Q: The target is a DUF2190 family protein from Alphaproteobacteria: MPIIQGTYGQIRPIGYPGHVPDGEVSNRISRTVEDSDGLVFGRAAFRGTGDHGVTKVPAAGAFMGVAIANVAQQPTQGVVPGGFPADTYPTFSTAALLNEGPIRVIAGSATTDGAAVYVAADGTFTAASAGNTPIPAAFDETVAPGALVRLRVRKI

The starting antibody Fv, numbered sequentially along each chain, is: VH: QVQLVESGGGVVQPGRSLRLSCAASGFTISKFFMHWVRQAPGKGLEWVAVMNDAGNFKDYVDSVKGRFTISRDNSKNTLYLQMNRLRAEDTAVYYCARIVNLSSYYYDYSSDSYKDVWGQGTTVTVSS VL: DIQMTQSPSSLSASVGDRVTITCRASQGIDEFLGWYQQKPGKAPKRLIYAASNLESGVPSRFSGSGSGTEFTLTISSVQPEDFVTYYCLQLQEYPLTFGGGTKVEIK

Here is the predicted structure of the unmutated complex.
């Protein structure tokens, strides 16, 4: 009989997309965002066209990491023309990407502990393999679709 | 306007080879997973093969493994299906398709770039 | 491999009838199921993606429901142009697999 999280109590982990859990070893890199609408925290990032550039558009074998949330960032949307939301690295800004270790993201499918991670064309993280881009990661929790889930990026 | 146009079908004898082409316009095939789907006369649809966007993942239905090869030429924006050692049961209309596996959950760019695109098909007949 | 069992293989209906078509997956496929319509001599056309989401331009009389292993396509009031063949397609994993199809015939 498996023991699931609910049998130990009702407290649930609190987090947000792009949240790196405290106390675990991780590795981070910096890259330049190329997308005109920016790179949202907790999105997968792939090799771009410019030197040190990245894009949210999935491509097999081009995964660079997952965008780490910058909780100190302030929104420029509604403050300056062409500004960005608080949860978004602006175009041509330097984004911190997790390329090894745990990070929280939104699940685009049901997940199980150990399931392989794929990125859909719309940027969602999913356990479904068909039509989706594999990344070197595994889901680290069992969750329903739409829930916040921890995944673990493996060293490439 | 996005479009896929298949060509290269015909009548061939068993054991022979045929190469199907699928020319794409209005989008770049190397940015999508591309598929071949076939339909034998009076029968249902059967998925045949896939190639991913990078071109480094391919998969096939078991009945064609080792005989069919999916490939593409990015400079011509064209997908191919090389069909070797053809059998009577390979007789079908062959469709080229862009199939996008969409989710109903957030970060959804619901644009025409995420819609299925199908060609009108090319007929392959394998008979003695 | 995931087998898709589609039922019925054919059905007869009159214009205005409610039509229900079912697909059952041999294992869980979450929401990763599409519904396709195919008119004679034409390529398939996707009506529904992710089990329940209507493609733009598809009439609202079409709806999809289900998740996991059992899925339903419903036509709330069938029209003359709807007397054609329908297929489900699972997109959980390769190989992609279609249901056997359902031919909807005019009574």
């Amino acid at each position: 009989m498996p023991i699931i999280q609910g049998t130990y109590g009702q407290i649930r982990p609190i987090g947000y997309p792009g949240h790196v859990p405290d106390g675990e070893v991780s590795n981070r890199i910096s890259r330049t965002v190329e997308d005109s609408d920016g790179l949202v925290f907790g999105r997968a990032a792939f090799r771009g066209t410019g030197d040190h550039g990245v894009t949210k558009v999935p491509a097999a074998g081009a995964f660079m990491g997952v965008a780490i949330a910058n909780v100190a960032q302030q929104p420029t949307q509604g403050v300056v023309p062409g500004g960005f939301p608080a949860d978004t690295y602006p175009t041509f800004s330097t984004a911190a990407l997790l390329n090894e270790g745990p990070i929280r993201v939104i699940a685009g499918s049901a997940t199980t502990d150990g399931a392989a991670v794929y990125v859909a064309a719309d940027g969602t993280f999913t356990a479904a393999s068909a039509g989706n881009t594999p990344i070197p990661a595994a889901f680290d929790e069992t969750v329903a679709p739409g829930a916040l889930v921890r995944l673990r990026v493996r060293k490439i | 306007q996005v479009q896929l146009v298949e060509s290269g079908g015909g009548v061939v004898q068993p054991g022979r080879s045929l190469r199907l082409s699928c020319a794409a316009s209005g989008f770049t095939i190397s940015k999508f997973f591309m598929h071949w789907v076939r339909q034998a006369p009076g029968k249902g649809l059967e998925w045949v093969a896939v190639m991913n966007d990078a071109g480094n993942f391919k998969d096939y239905v078991d009945s064609v493994k080792g005989r069919f090869t999916i490939s593409r030429d990015n400079s011509k924006n064209t997908l191919y299906l090389q069909m070797n050692r053809l059998r009577a049961e390979d007789t079908a209309v062959y469709y080229c398709a862009r199939i996008v596996n969409l989710s109903s959950y957030y970060y959804d760019y619901s644009s025409d770039s995420y819609k299925d695109v199908w060609g009108q098909g090319t007929t392959v007949t394998v008979s003695s | 491999d995931i087998q898709m069992t589609q039922s019925p293989s054919s059905l007869s209906a009159s214009v205005g009838d409610r039509v229900t078509i079912t697909c059952r997956a041999s294992q869980g496929i979450d929401e990763f199921l599409g519904w396709y319509q195919q008119k004679p001599g034409k390529a398939p056309k996707r009506l529904i993606y992710a089990a329940s989401n209507l493609e733009s331009g598809v009439p609202s009389r079409f709806s999809g429901s289900g998740s996991g292993t059992e899925f339903t396509l419903t036509i709330s009031s069938v029209q003359p142009e709807d007397f054609v063949t329908y297929y489900c397609l699972q997109l959980q994993e390769y190989p992609l697999t279609f249901g056997g199809g359902t031919k909807v015939e005019i009574k």

A: However plausible they seem, all structures and binding effects here are predictions, not measurements.

Q: Light-chain E93, in CDR-L3, has no assignable contacts because the starting design lacks a reliable pose. Does E93Y make the binder less sticky toward the target?

A: Yes, it is predicted to be less sticky. Trading a negative charge for an aromatic ring leaves the pose uncertain, so contacts offer no explanation. The starting design remains the template.

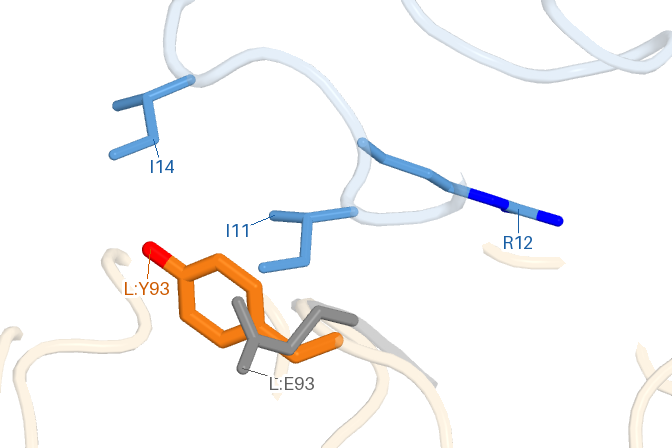
Light-chain E93Y near target I11, R12 and I14, with the old binder laid onto the new pose, the old side chain gray, the new one orange and target residues blue. The close-ups each come from a single predicted structure, whose polar contacts are dashed; a bond that most other predictions lack is treated as absent in the text.

Q: Next door, light-chain Y94 also has no known partners. True or false: with Y94I, the binder no longer binds as well as the template.

A: True, it is predicted to bind less well. The branched, nonpolar isoleucine brings no dependable pose either, and the cause is unclear. Tyrosine stays.

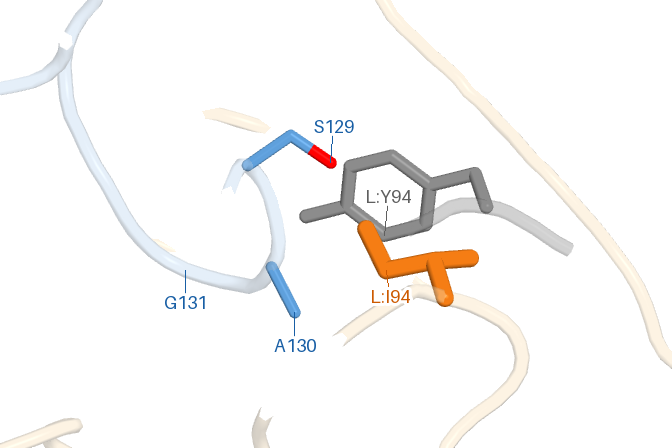
Light-chain Y94I with target S129, A130 and G131.

Q: Heavy-chain Y114, in CDR-H3, cannot be placed against the target either. How does the Y114E variant fare?

A: It fares worse in the predictions and is dropped. A small acid replaces a broad ring, but without a settled pose the loss cannot be traced to any contact.

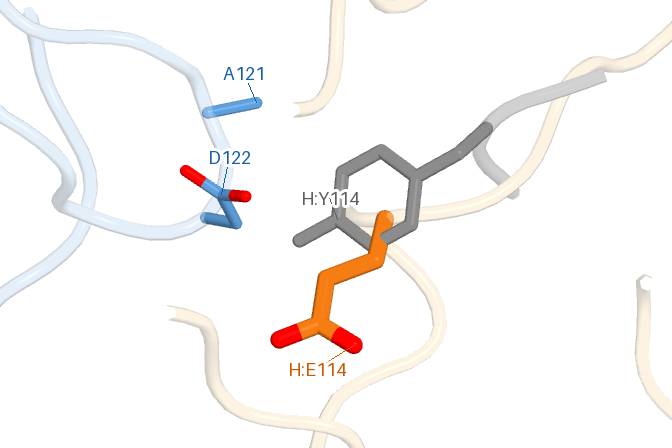
Heavy-chain Y114E with target A121 and D122.

Q: The partners of light-chain F32, in CDR-L1, are likewise undefined. Does F32T make the binder less sticky?

A: Yes, its predicted binding is weaker. Threonine offers less nonpolar surface, though the pose is still too uncertain to say whether that matters. The template is unchanged.

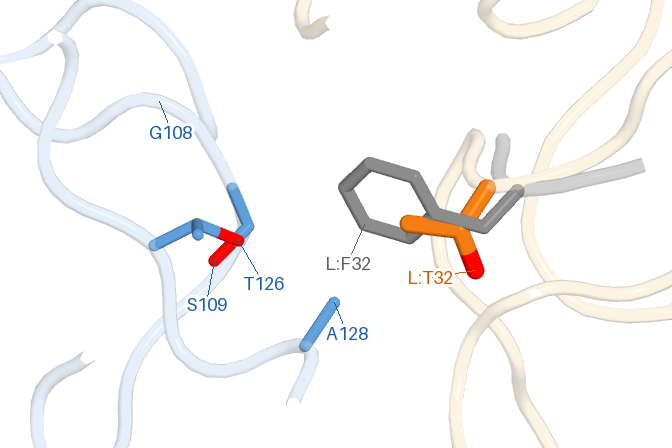
Light-chain F32T with target G108, S109, T126 and A128.

Q: Heavy-chain S103, in CDR-H3, has no established contacts. True or false: with S103G, the binder falls short of the template.

A: False; it is predicted to bind far better. A defined pose appears, with the glycine just grazing target loop residues G108 and S109. So little contact suggests the gain comes from making room, or from letting CDR-H3 bend in a way serine disfavors. This variant becomes the template.

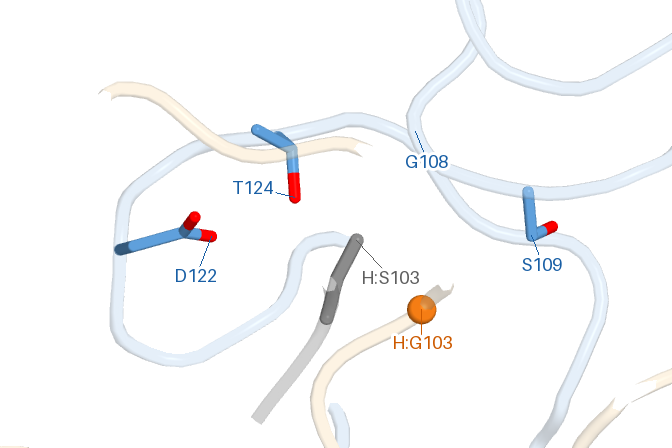
Heavy-chain S103G with target G108, S109, D122 and T124.

Q: In this template, heavy-chain D108, also in CDR-H3, makes no lasting contact with the target. How does D108Y compare?

A: It fares far worse in the predictions, and the pose becomes unreliable. No lost contact explains this. The aspartate may help shape the loop, or tyrosine may be too bulky. Aspartate stays.

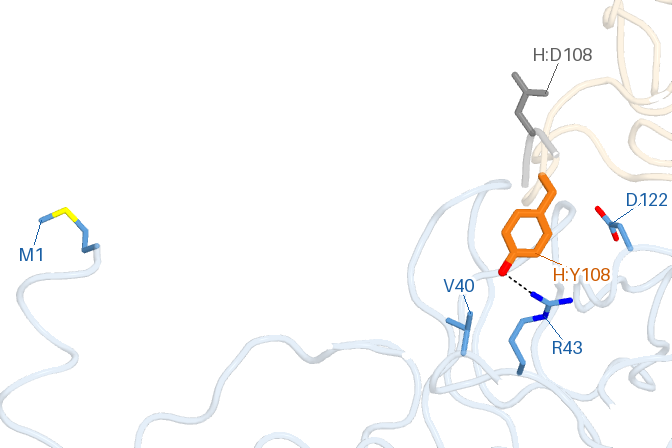
Heavy-chain D108Y with target M1, V40, R43 and D122.

Q: Heavy-chain L102, just before the new glycine, rests against target loop residue D122. Does L102Y make the binder less sticky?

A: Yes, much less sticky, according to the model. The variant has no trustworthy pose and is discarded. A space that suits leucine may not accept a longer, rigid ring.

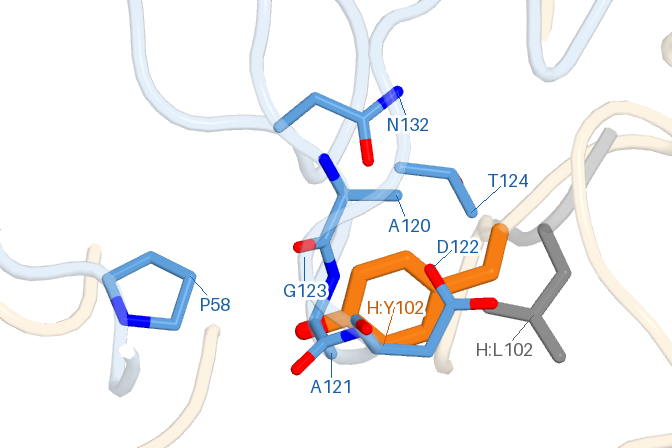
Heavy-chain L102Y, laid onto the earlier design's pose, with target residues including A121, D122 and G123.

Q: Heavy-chain Y105, in CDR-H3, lies against target I106, G108, P145 and G146, and its backbone hydrogen-bonds to that of G108. True or false: with Y105L, the binder no longer matches the template.

A: True, it is expected to bind far less well, and the defined pose is lost. Leucine is hydrophobic too, but probably cannot cover this proline and glycine surface as a flat ring does. The template keeps tyrosine.

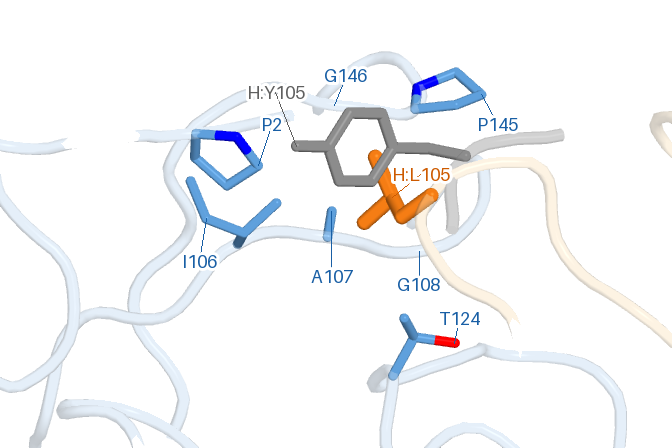
Heavy-chain Y105L, laid onto the earlier design's pose, with target residues including I106, G108, P145 and G146.

Q: Heavy-chain G103 only brushes target G108 and S109. How does the G103R variant fare?

A: Far worse in the predictions, with no dependable pose. Both serine and arginine trail glycine, which suggests this position needs either the absence of a side chain or glycine's backbone freedom. Glycine stays.

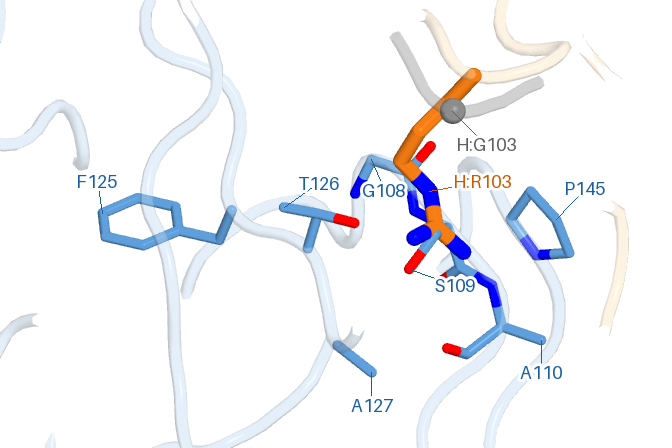
Heavy-chain G103R, laid onto the earlier design's pose, with target residues including G108, S109 and T126.

Q: Light-chain E31, in CDR-L1, sits against target S109 and hydrogen-bonds to the backbone of A110. Does E31W make the binder less sticky?

A: Yes, predicted binding drops sharply and the pose becomes uncertain. Glutamate can accept a hydrogen bond from a backbone NH, whereas tryptophan's side chain cannot, and its bulk may also crowd the loop. The substitution is dropped.

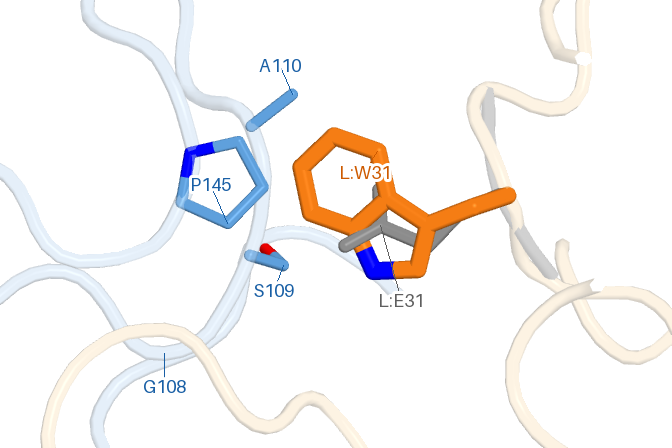
Light-chain E31W, laid onto the earlier design's pose, with target G108, S109, A110 and P145.

Q: Heavy-chain D53, in CDR-H2, makes only faint contact with target loop residues P58, A59, A60 and T133. True or false: with D53N, the binder binds less well than the template.

A: False; its predicted binding is far better. N53 hydrogen-bonds to the backbone of target P58. Heavy-chain N56 also gains a hydrogen bond to the backbone of target A60, and light-chain Q92 now leans on target A128. Asparagine is about the size of aspartate but can donate a hydrogen bond, so it likely satisfies a backbone carbonyl that the acid would repel. This is the new template.

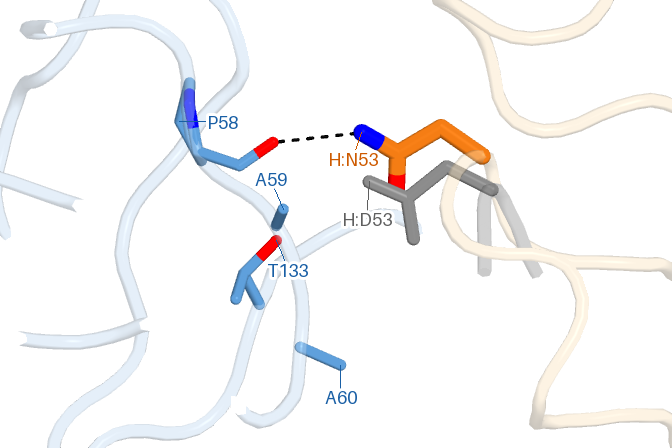
Heavy-chain D53N with target P58, A59, A60 and T133.

Q: Light-chain Y94 now packs against target A130 and hydrogen-bonds to the backbone of G131. How does Y94Q compare?

A: It fares about equally in the predictions. Glutamine keeps the contact with A130 but loses the hydrogen bond, so that bond seems dispensable. Isoleucine did worse here, though in a design without a settled pose. The template retains tyrosine.

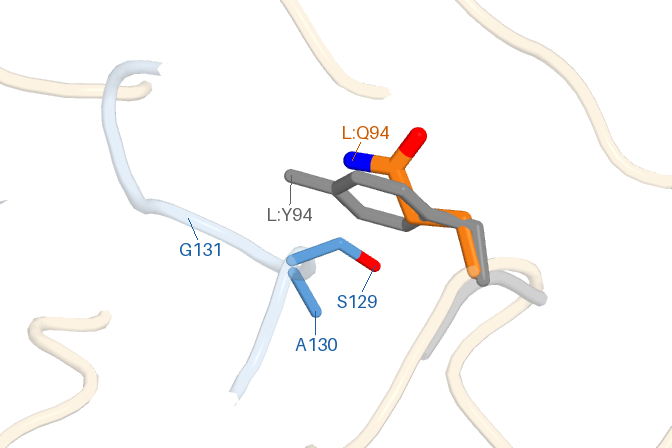
Light-chain Y94Q with target S129, A130 and G131.

Q: Light-chain Q92, in CDR-L3, touches target A128, and its backbone hydrogen-bonds with S129 and A130. Does Q92R make the binder less sticky?

A: No, it is predicted to become stickier. Arginine keeps the A128 contact and the bonds to S129, while the bond to A130 goes. It also reaches target A127, packing against it and hydrogen-bonding to its backbone. A longer side chain tipped with donors plausibly suits this alanine-rich loop, whose backbone is accessible. The variant becomes the template.

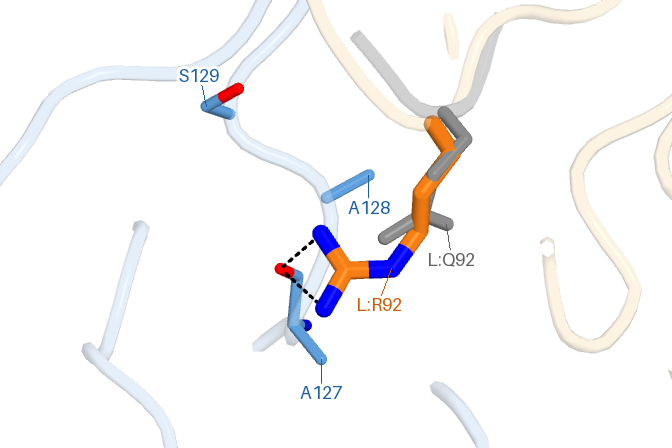
Light-chain Q92R with target A127, A128 and S129.

Q: Heavy-chain Y105 still covers target I106, G108, P145 and G146, with its backbone bond to G108. True or false: with Y105F, the binder no longer binds as well.

A: False; it is predicted to bind about as well. Phenylalanine preserves all those contacts, although light-chain R92 loses a backbone hydrogen bond to target S129. Given the leucine result, the ring appears to matter and the hydroxyl very little. The template stays as it is.

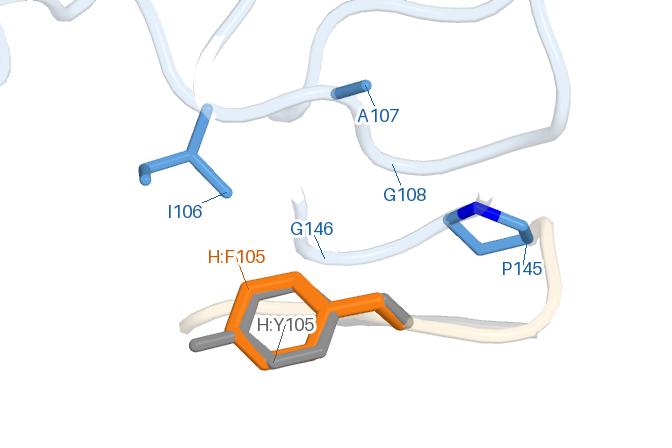
Heavy-chain Y105F with target I106, A107, G108, P145 and G146.

Q: From the same tyrosine and contacts, how does heavy-chain Y105D fare?

A: It fares far worse in the predictions and is not kept. Aspartate holds no stable contact with the target, probably because a short, charged side chain cannot cover this largely nonpolar patch. Light-chain R92 again loses that bond to target S129, but it did so with phenylalanine too, so the missing ring is the likelier cause.

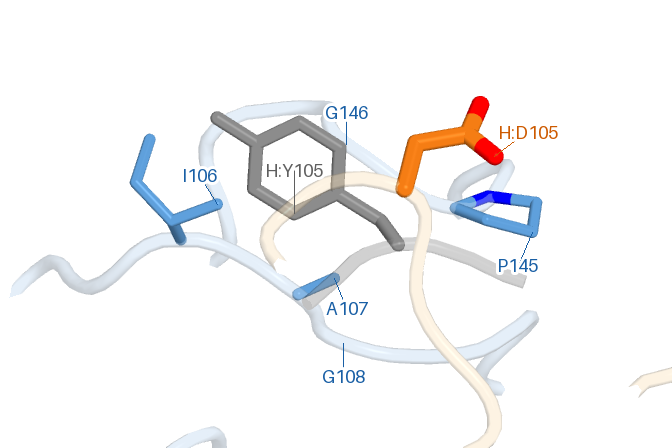
Heavy-chain Y105D with target I106, A107, G108, P145 and G146.

Q: Which design is best overall?

A: The one carrying heavy-chain S103G and D53N with light-chain Q92R. It has a confidently modelled interface and is predicted to bind far better than the starting design: VH: QVQLVESGGGVVQPGRSLRLSCAASGFTISKFFMHWVRQAPGKGLEWVAVMNNAGNFKDYVDSVKGRFTISRDNSKNTLYLQMNRLRAEDTAVYYCARIVNLGSYYYDYSSDSYKDVWGQGTTVTVSS VL: DIQMTQSPSSLSASVGDRVTITCRASQGIDEFLGWYQQKPGKAPKRLIYAASNLESGVPSRFSGSGSGTEFTLTISSVQPEDFVTYYCLQLREYPLTFGGGTKVEIK

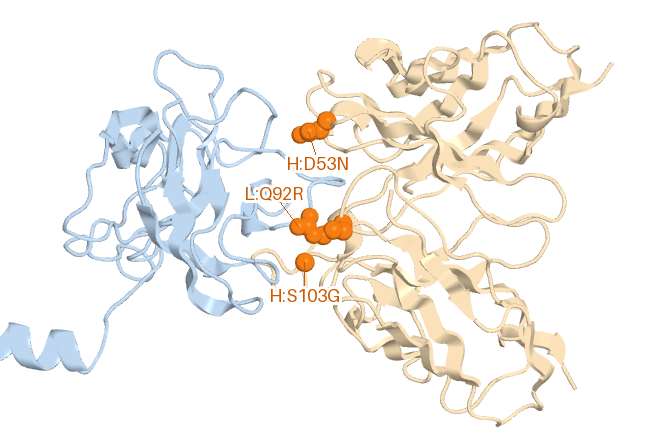
The final complex, with the target pale blue, the binder pale orange and side chains that differ from the start as orange spheres.

Q: What does this target want from a binder?

A: The predictions favor close packing and hydrogen bonds to the backbone of its loops. In CDR-H3, that means glycine at heavy-chain 103, leucine at 102 against target D122, and a tyrosine or phenylalanine ring at 105 over target I106, G108, P145 and G146.

Around these, they favor asparagine at heavy-chain 53 and arginine at light-chain 92 as donors to target P58 and A127, and glutamate at light-chain 31 as an acceptor for target A110. Light-chain 94 tolerates tyrosine or glutamine.

Heavy-chain Y114 packs on target A121 and D122, and light-chain F32 on target S109 and A128. Both look worth keeping, though their replacements came before any reliable pose. Heavy-chain F33, N56, N101, S104 and Y107 also contact the target but remain untested.

The predictions argue against serine or arginine at heavy-chain 103, aspartate at heavy-chain 53, and losing the ring at heavy-chain 105. They also disfavor large aromatics at heavy-chain 102, light-chain 31 and even heavy-chain 108, where the original aspartate has no steady partner on the target.